# Substitutions in a minibinder against a bacterial ABM domain-containing protein

The starting design was a 78-residue minibinder that lay against a bacterial ABM domain-containing protein through its first and third helices.

Target sequence: MISVIAKLPIQEGKADQAVAMFKELLTNVMTEEGTLLYSLNRKGSDPNTIVVIERYKDKDALTAHSSTAHFKEFSGKLATVLAGKPEITIMEEFGVSVK

Starting design: SNNMTPEERFEFRLEAQMFLFMFASIGKYLKEQGVPEDFVAELRRLYKKLAKAAKDEDVEKADELINQALAHLKKLIQ

Backbone model:
């Protein structure tokens, strides 16, 4: 299992636009068999930072997600609203409890 | 750094590929929107250098090029 935290700094005044882009992406992510979790969050102390919490079956599933046509299209749209370089943390999950 | 662990190499390759997709996608969009060719050509130049740095596993150069491409894109915001 692979866990990912992606922190995306969004340009001031463009957070709602970015949220809309991410909600559209989420609909398409639902079709990815190996994507186990895709959670969209905003930091309470900095609402212009979007945080994505993700789980993948394995490295191949993470690679498949990043290679989808819908993710490639989304990434181009996202570039128009980014304030800086996304910070992406990839981790090997050693345990999980879900309901 | 040529001393990457297998995990670090996987992370580098994935991140580099994600940025390459981002810059290719936005480059196509900007061209379709009629952004001046010299602006798009500079992004394409940075993209090609990033692709080479990624292939060479030159982590420091890839990071520098990503930041340059993002800075170049910010010029459209004025």
């Amino acid at each position: 299992m692979i866990s990912v935290i992606a922190k995306l700094p969004i340009q001031e005044g463009k957070a709602d636009q970015a949220v809309a882009m991410f909600k559209e992406l989420l609909t398409n992510v639902m079709t990815e068999e190996g994507t186990l979790l895709y959670s969209l969050n905003r930091k309470g102390s900095d609402p212009n930072t979007i945080v994505v919490i993700e789980r993948y079956k394995d490295k191949d599933a993470l690679t498949a997600h990043s290679s989808t046509a819908h993710f490639k299209e989304f990434s181009g749209k996202l570039a128009t609203v980014l304030a800086g370089k996304p910070e992406i943390t990839i981790m090997e999950e050693f345990g999980v409890s879900v309901k | 750094s040529n001393n990457m662990t297998p995990e670090e190499r996987f992370e580098f390759r994935l991140e580099a590929q994600m940025f390459l997709f981002m810059f290719a996608s936005i480059g196509k969009y900007l061209k379709e929107q009629g952004v001046p060719e010299d602006f798009v050509a500079e992004l394409r130049r940075l993209y090609k250098k990033l692709a080479k740095a990624a292939k060479d596993e030159d982590v420091e150069k890839a990071d520098e090029l990503i930041n340059q491409a993002l800075a170049h894109l910010k010029k459209l915001i004025q």

All structures and outcomes described here were computed, and none was measured.

On binder helix 1, Phe10 and Leu14 rested on target Leu62, Met18 reached target Phe71 and Ile88, and Met22 lay against target Ser75, Ala79 and Leu82. Binder Phe19 and helix 3 flanked the target loop bearing Ala83 and Lys85. Each trial was compared with the current lead, initially this design.

## Trial 1: Leu70Arg + Lys74Asn

Leu70Arg + Lys74Asn scored far below the starting design. Binder Leu70 had leaned on target Lys85, and Lys74 had hydrogen-bonded to the backbone of target Ala83. The variant could not be placed reliably, so repulsion from Lys85 and loss of that bond remained only possible causes.

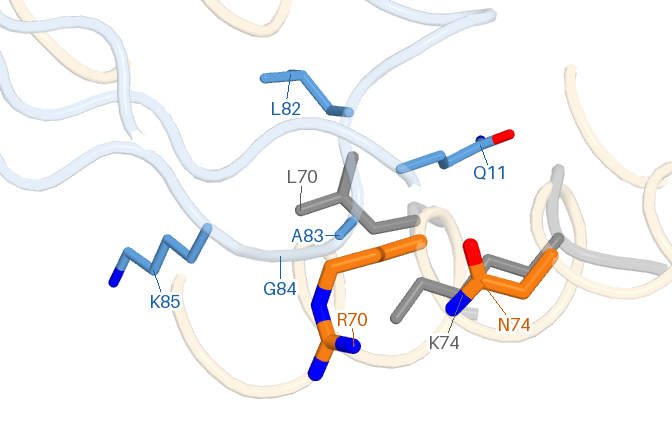
Leu70Arg + Lys74Asn near target Ala83 and Lys85, with old side chains in gray, new ones in orange and target residues in blue. Only one of the repeated predictions is pictured each time, with dashes for its possible hydrogen bonds; the text follows the consensus of the predictions, so the two can differ.

## Trial 2: Leu14Asn

Leu14Asn was expected to hurt binding. The leucine had touched target Leu62, and no dependable arrangement emerged for the variant. A small polar amide probably made a poor partner for that hydrophobic surface.

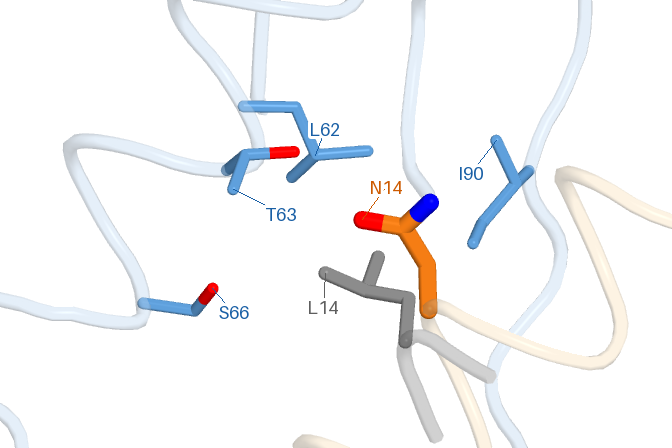
Leu14Asn beside target Leu62, Thr63, Ser66 and Ile90.

## Trial 3: Phe10Tyr + Leu73Tyr

Phe10Tyr + Leu73Tyr scored below the starting design. Binder Phe10 had covered target Lys59 and Leu62, while Leu73 on helix 3 had only grazed target Ala79. The variant's placement was uncertain, and neither tyrosine could be blamed individually.

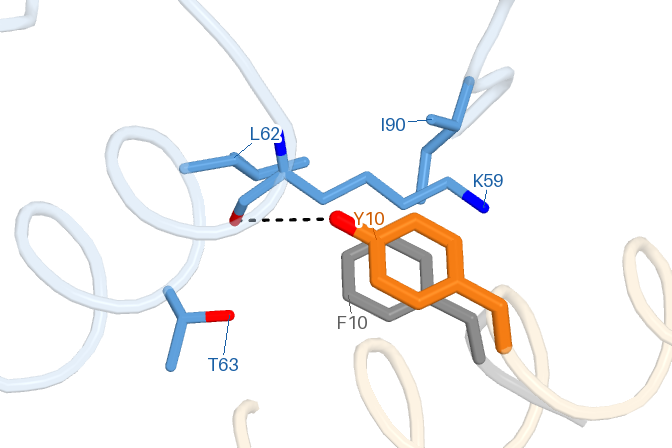
Phe10Tyr beside target Lys59 and Leu62.

## Trial 4: Phe21Asp

Phe21Asp scored far above the starting design and became the current lead. Both side chains lay against target Lys72 from helix 1, so the contacts alone did not explain the gain. A polar group may have suited the lysine's surroundings better than an aromatic ring, although no salt bridge appeared.

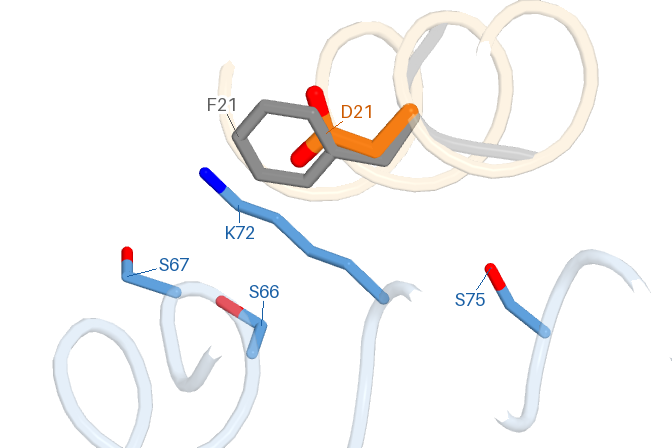
Phe21Asp near target Ser66, Lys72 and Ser75.

## Trial 5: Phe19Trp + Ile66Gln + Lys74Val

Phe19Trp + Ile66Gln + Lys74Val was expected to hurt greatly. Binder Trp19 still met target Lys85 and Pro86, and Gln66 added a hydrogen bond to that lysine. However, Val74 lost the hold on target Ala83, and binder Met22 left target Leu82. A looser grip on this loop was plausible, but no substitution was isolated.

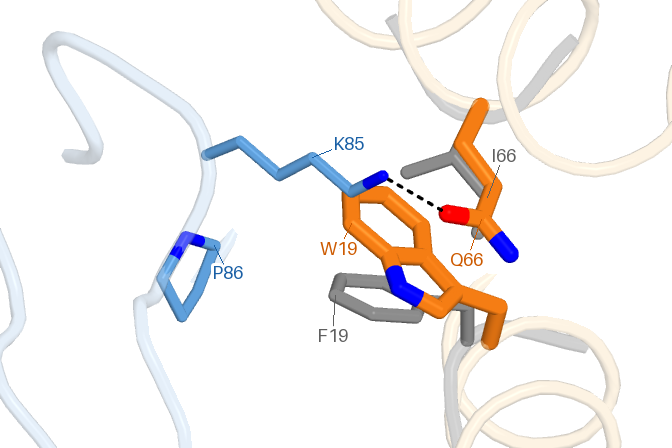
Phe19Trp + Ile66Gln around target Lys85 and Pro86.

## Trial 6: Phe10Glu + Asp63Glu

With Phe10Glu + Asp63Glu, the design scored far below the current lead. Binder Glu10 formed a salt bridge with target Lys59 but gave up Leu62, while Glu63 on helix 3 lacked the aspartate's salt bridge to target Lys85. Binder Met18 also lost target Ser66 and Phe71. Either substitution could have caused the decline.

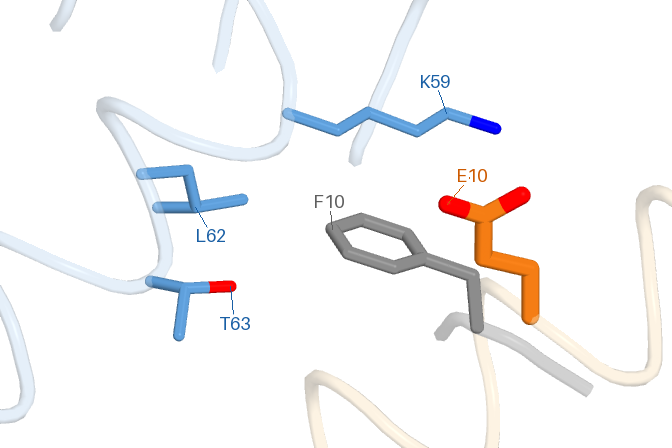
Phe10Glu near target Lys59, Leu62 and Thr63.

## Trial 7: Ile66Leu

Ile66Leu scored far below the current lead. Both isomers reached from helix 3 to target Lys85, and the contacts offered no explanation for so large an effect.

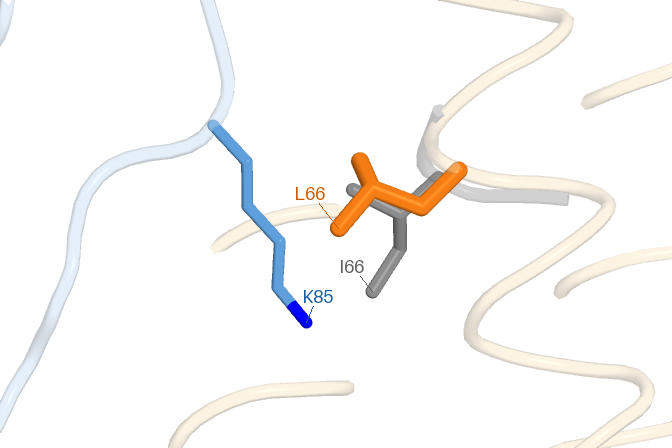
Ile66Leu next to target Lys85.

## Trial 8: Leu14Lys

Leu14Lys was expected to hurt binding severely. The lysine retained target Leu62, reached Ile90 and hydrogen-bonded to Thr63, while binder Met18 lost target Ser66. The cost of placing a charge on a largely hydrophobic patch may have outweighed the added contacts.

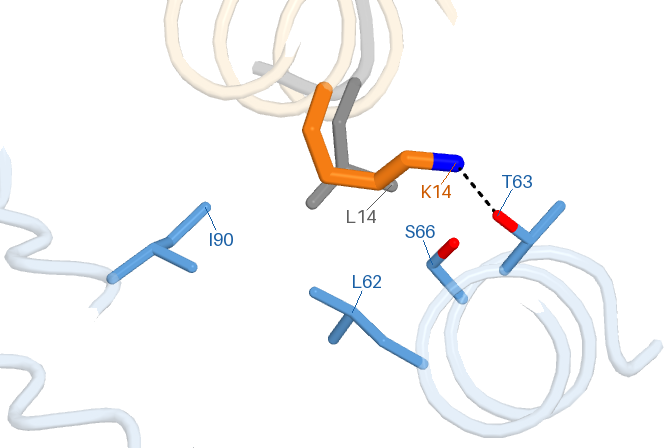
Leu14Lys among target Leu62, Thr63 and Ile90.

## Trial 9: Glu7Trp + Phe10Trp + Leu14Trp

Glu7Trp + Phe10Trp + Leu14Trp scored above the current lead and was carried forward. On helix 1, Glu7 had sat near the like charge of target Glu92, whereas Trp7 spread over target Ile2, Lys59 and the strand from Ile90 to Glu92. Trp10 added target Ile90. Trp14 extended beyond target Leu62 to Thr63, Ile88 and Ile90 and hydrogen-bonded to Ser66. Broader coverage of the target helix and strand probably helped, although binder Met18 and Ile26 lost some contacts.

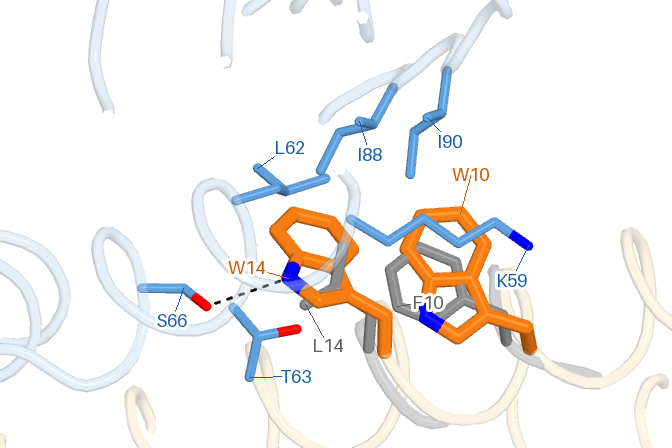
Phe10Trp + Leu14Trp against target Leu62, Ser66, Ile88 and Ile90.

## Trial 10: Ile26Ala + Ile77Asn

Ile26Ala + Ile77Asn was expected to help, and both substitutions joined the current lead. On helix 1, Ala26 kept target Gly76 but released Thr80, which binder Tyr29 now met along with target Lys77. On helix 3, Ile77 had lacked a stable partner, whereas Asn77 touched target Lys14 and hydrogen-bonded to target Gln11 and the Thr80 backbone. The gain could have come from the freed space, the new bonds or both.

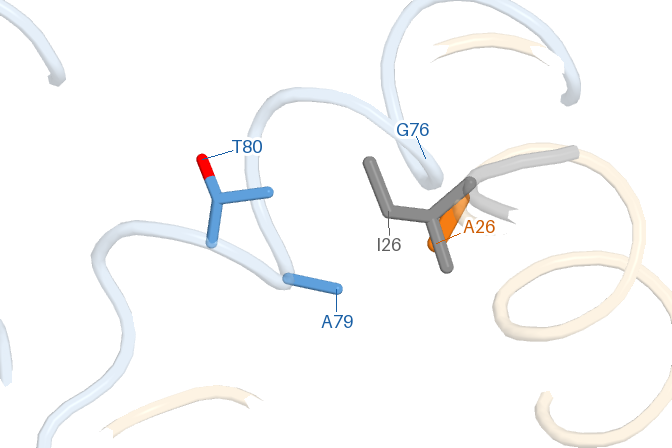
Ile26Ala facing target Gly76, Ala79 and Thr80.

## Trial 11: Trp10Phe + Trp14Phe

Trp10Phe + Trp14Phe scored about level with the current lead, which was retained. Binder Phe10 kept the same partners. Phe14 held target Leu62, Ser66 and Ile90 but lost Thr63, Ile88 and the hydrogen bond. An aromatic ring therefore seemed sufficient at both positions.

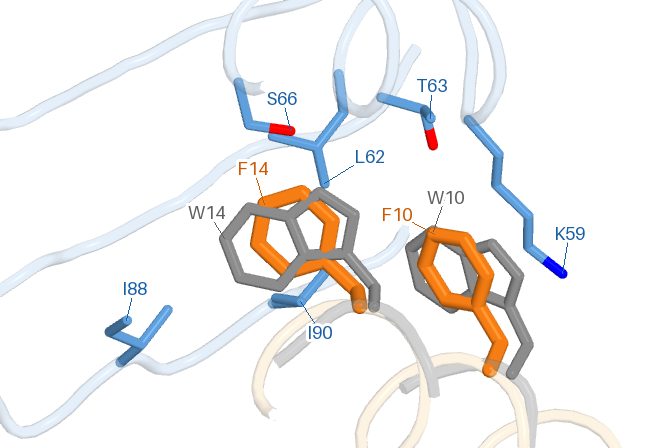
Trp10Phe + Trp14Phe near target Lys59, Leu62, Ser66 and Ile90.

## Trial 12: Phe19Glu + Ile66Ser

Phe19Glu + Ile66Ser was expected to make little difference and was not kept. Binder Glu19 replaced ring contacts on target Lys85 and Pro86 with a salt bridge to the lysine, which binder Ser66 scarcely reached. The bridge may have offset the lost packing. Isoleucine at position 66 was thus dispensable in this setting, despite the earlier result with leucine.

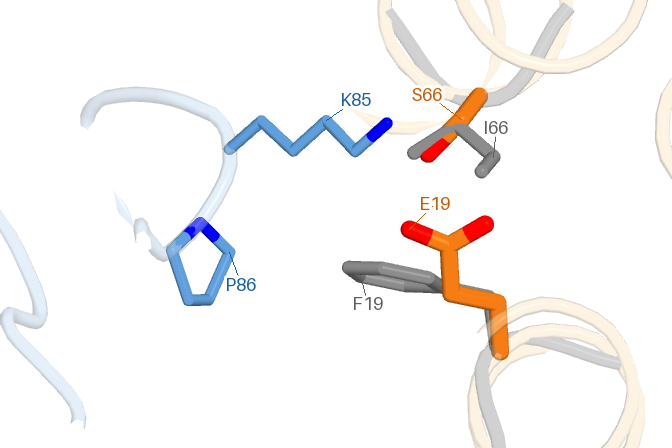
Phe19Glu + Ile66Ser around target Lys85 and Pro86.

## Trial 13: Trp10Lys + Ala26Trp + Asn77His

Trp10Lys + Ala26Trp + Asn77His scored far below the current lead. Binder Lys10 lost the aromatic packing and brought a like charge near target Lys59, while neighbouring Trp7 lost target Ile2, Lys59 and Ile90. Trp26 gained target Ala79 and a hydrogen bond to the Ser75 backbone, but His77 made none of the asparagine's hydrogen bonds. Any of these substitutions could have contributed.

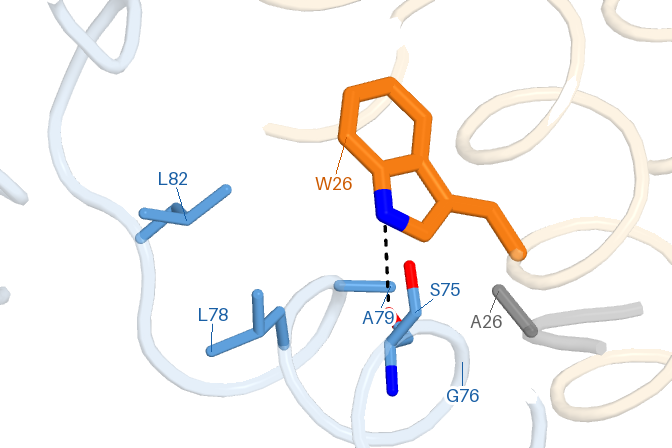
Ala26Trp near target Ser75, Gly76 and Ala79.

## Trial 14: Phe19Tyr

Phe19Tyr scored on a par with the current lead and was set aside. Either ring lay on target Lys85 and Pro86, suggesting that the hydroxyl was tolerated. Binder Met22 and Leu70 lost target Leu82 at no evident cost.

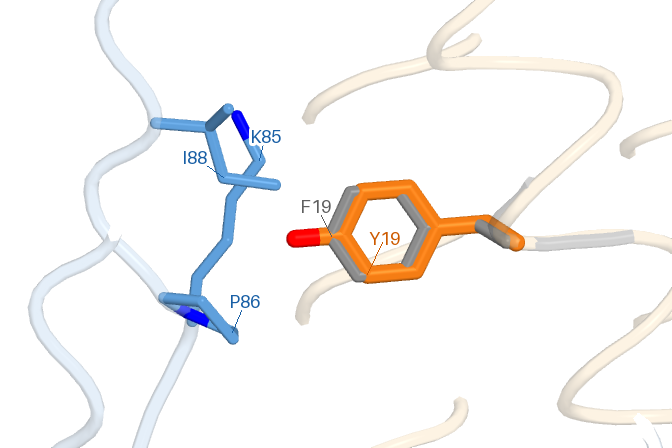
Phe19Tyr beside target Lys85, Pro86 and Ile88.

## Trial 15: Asp21Gln

Asp21Gln was expected to be roughly neutral, and aspartate stayed. Glutamine preserved the contact with target Lys72 and added a hydrogen bond to the backbone of target Ser66. The earlier gain here therefore seemed to reflect exchanging the ring for a polar side chain, with no need for negative charge.

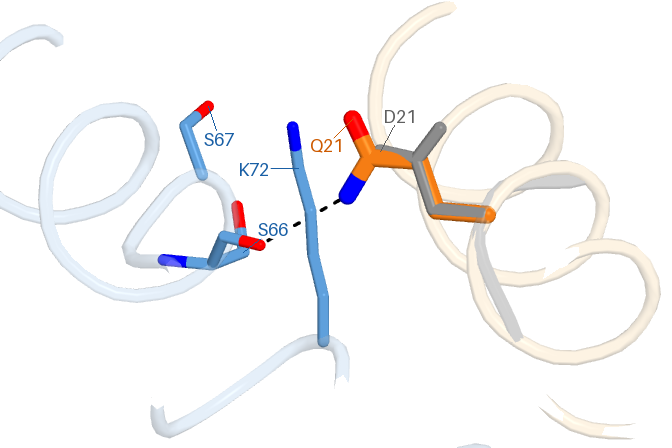
Asp21Gln near target Ser66, Ser67 and Lys72.

## Trial 16: Trp7Glu + Trp10Phe

Trp7Glu + Trp10Phe scored about the same as the current lead and was not adopted. Binder Glu7 made no lasting contact, Phe10 kept target Lys59 and Leu62 but lost Ile90, and Trp14 lost target Thr63. Because restoring both starting residues cost so little, position 14 appeared the likeliest source of the gain in trial 9.

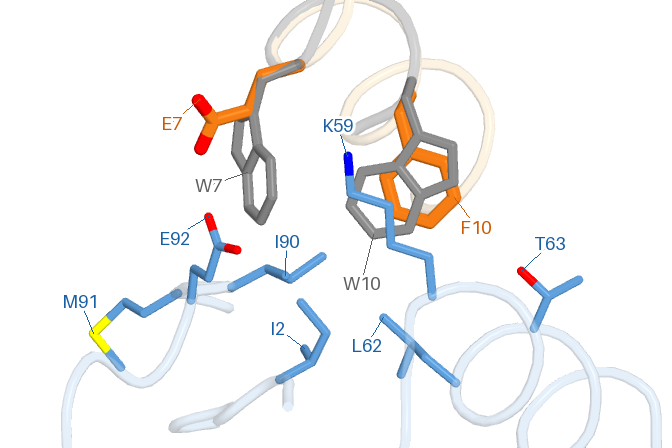
Trp7Glu + Trp10Phe near target Ile2, Lys59, Leu62, Ile90 and Glu92.

## The resulting design

The best design came from trial 10. It carried Glu7Trp + Phe10Trp + Leu14Trp + Phe21Asp + Ile26Ala + Ile77Asn, scored far above the start and had a confidently predicted interface.

Final sequence: SNNMTPWERWEFRWEAQMFLDMFASAGKYLKEQGVPEDFVAELRRLYKKLAKAAKDEDVEKADELINQALAHLKKLNQ

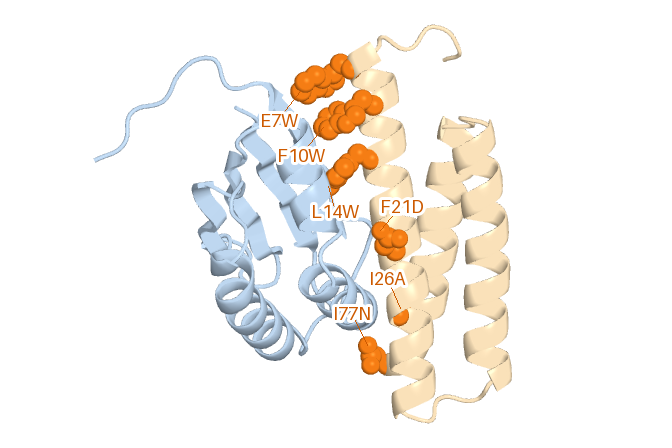
The whole final complex, with the target in pale blue, the binder in pale orange and side chains that differ from the start as orange spheres.

## What the predictions favor

On binder helix 1, the predictions favored phenylalanine or tryptophan at positions 10 and 14, over target Leu62 and Ile90, and a polar residue such as aspartate or glutamine at 21, beside target Lys72. Tryptophan at 7 was optional. A small Ala26 and a hydrogen-bonding Asn77 were favored as a pair. Binder Met18 and Met22 supplied hydrophobic contacts but were never varied.

Around the target's Ala83 to Pro86 loop, the best design retained binder Phe19, Asp63, Ile66, Leu70 and Lys74. Position 19 also accepted tyrosine, or glutamate together with serine at 66.

Single substitutions argued against asparagine or lysine at binder position 14, phenylalanine at 21 and leucine at 66. Tyrosine or a charged residue at 10, tryptophan at 26 and replacements of Asp63, Leu70 or Lys74 fared poorly but were tested only in combinations, so the case for avoiding them was less certain.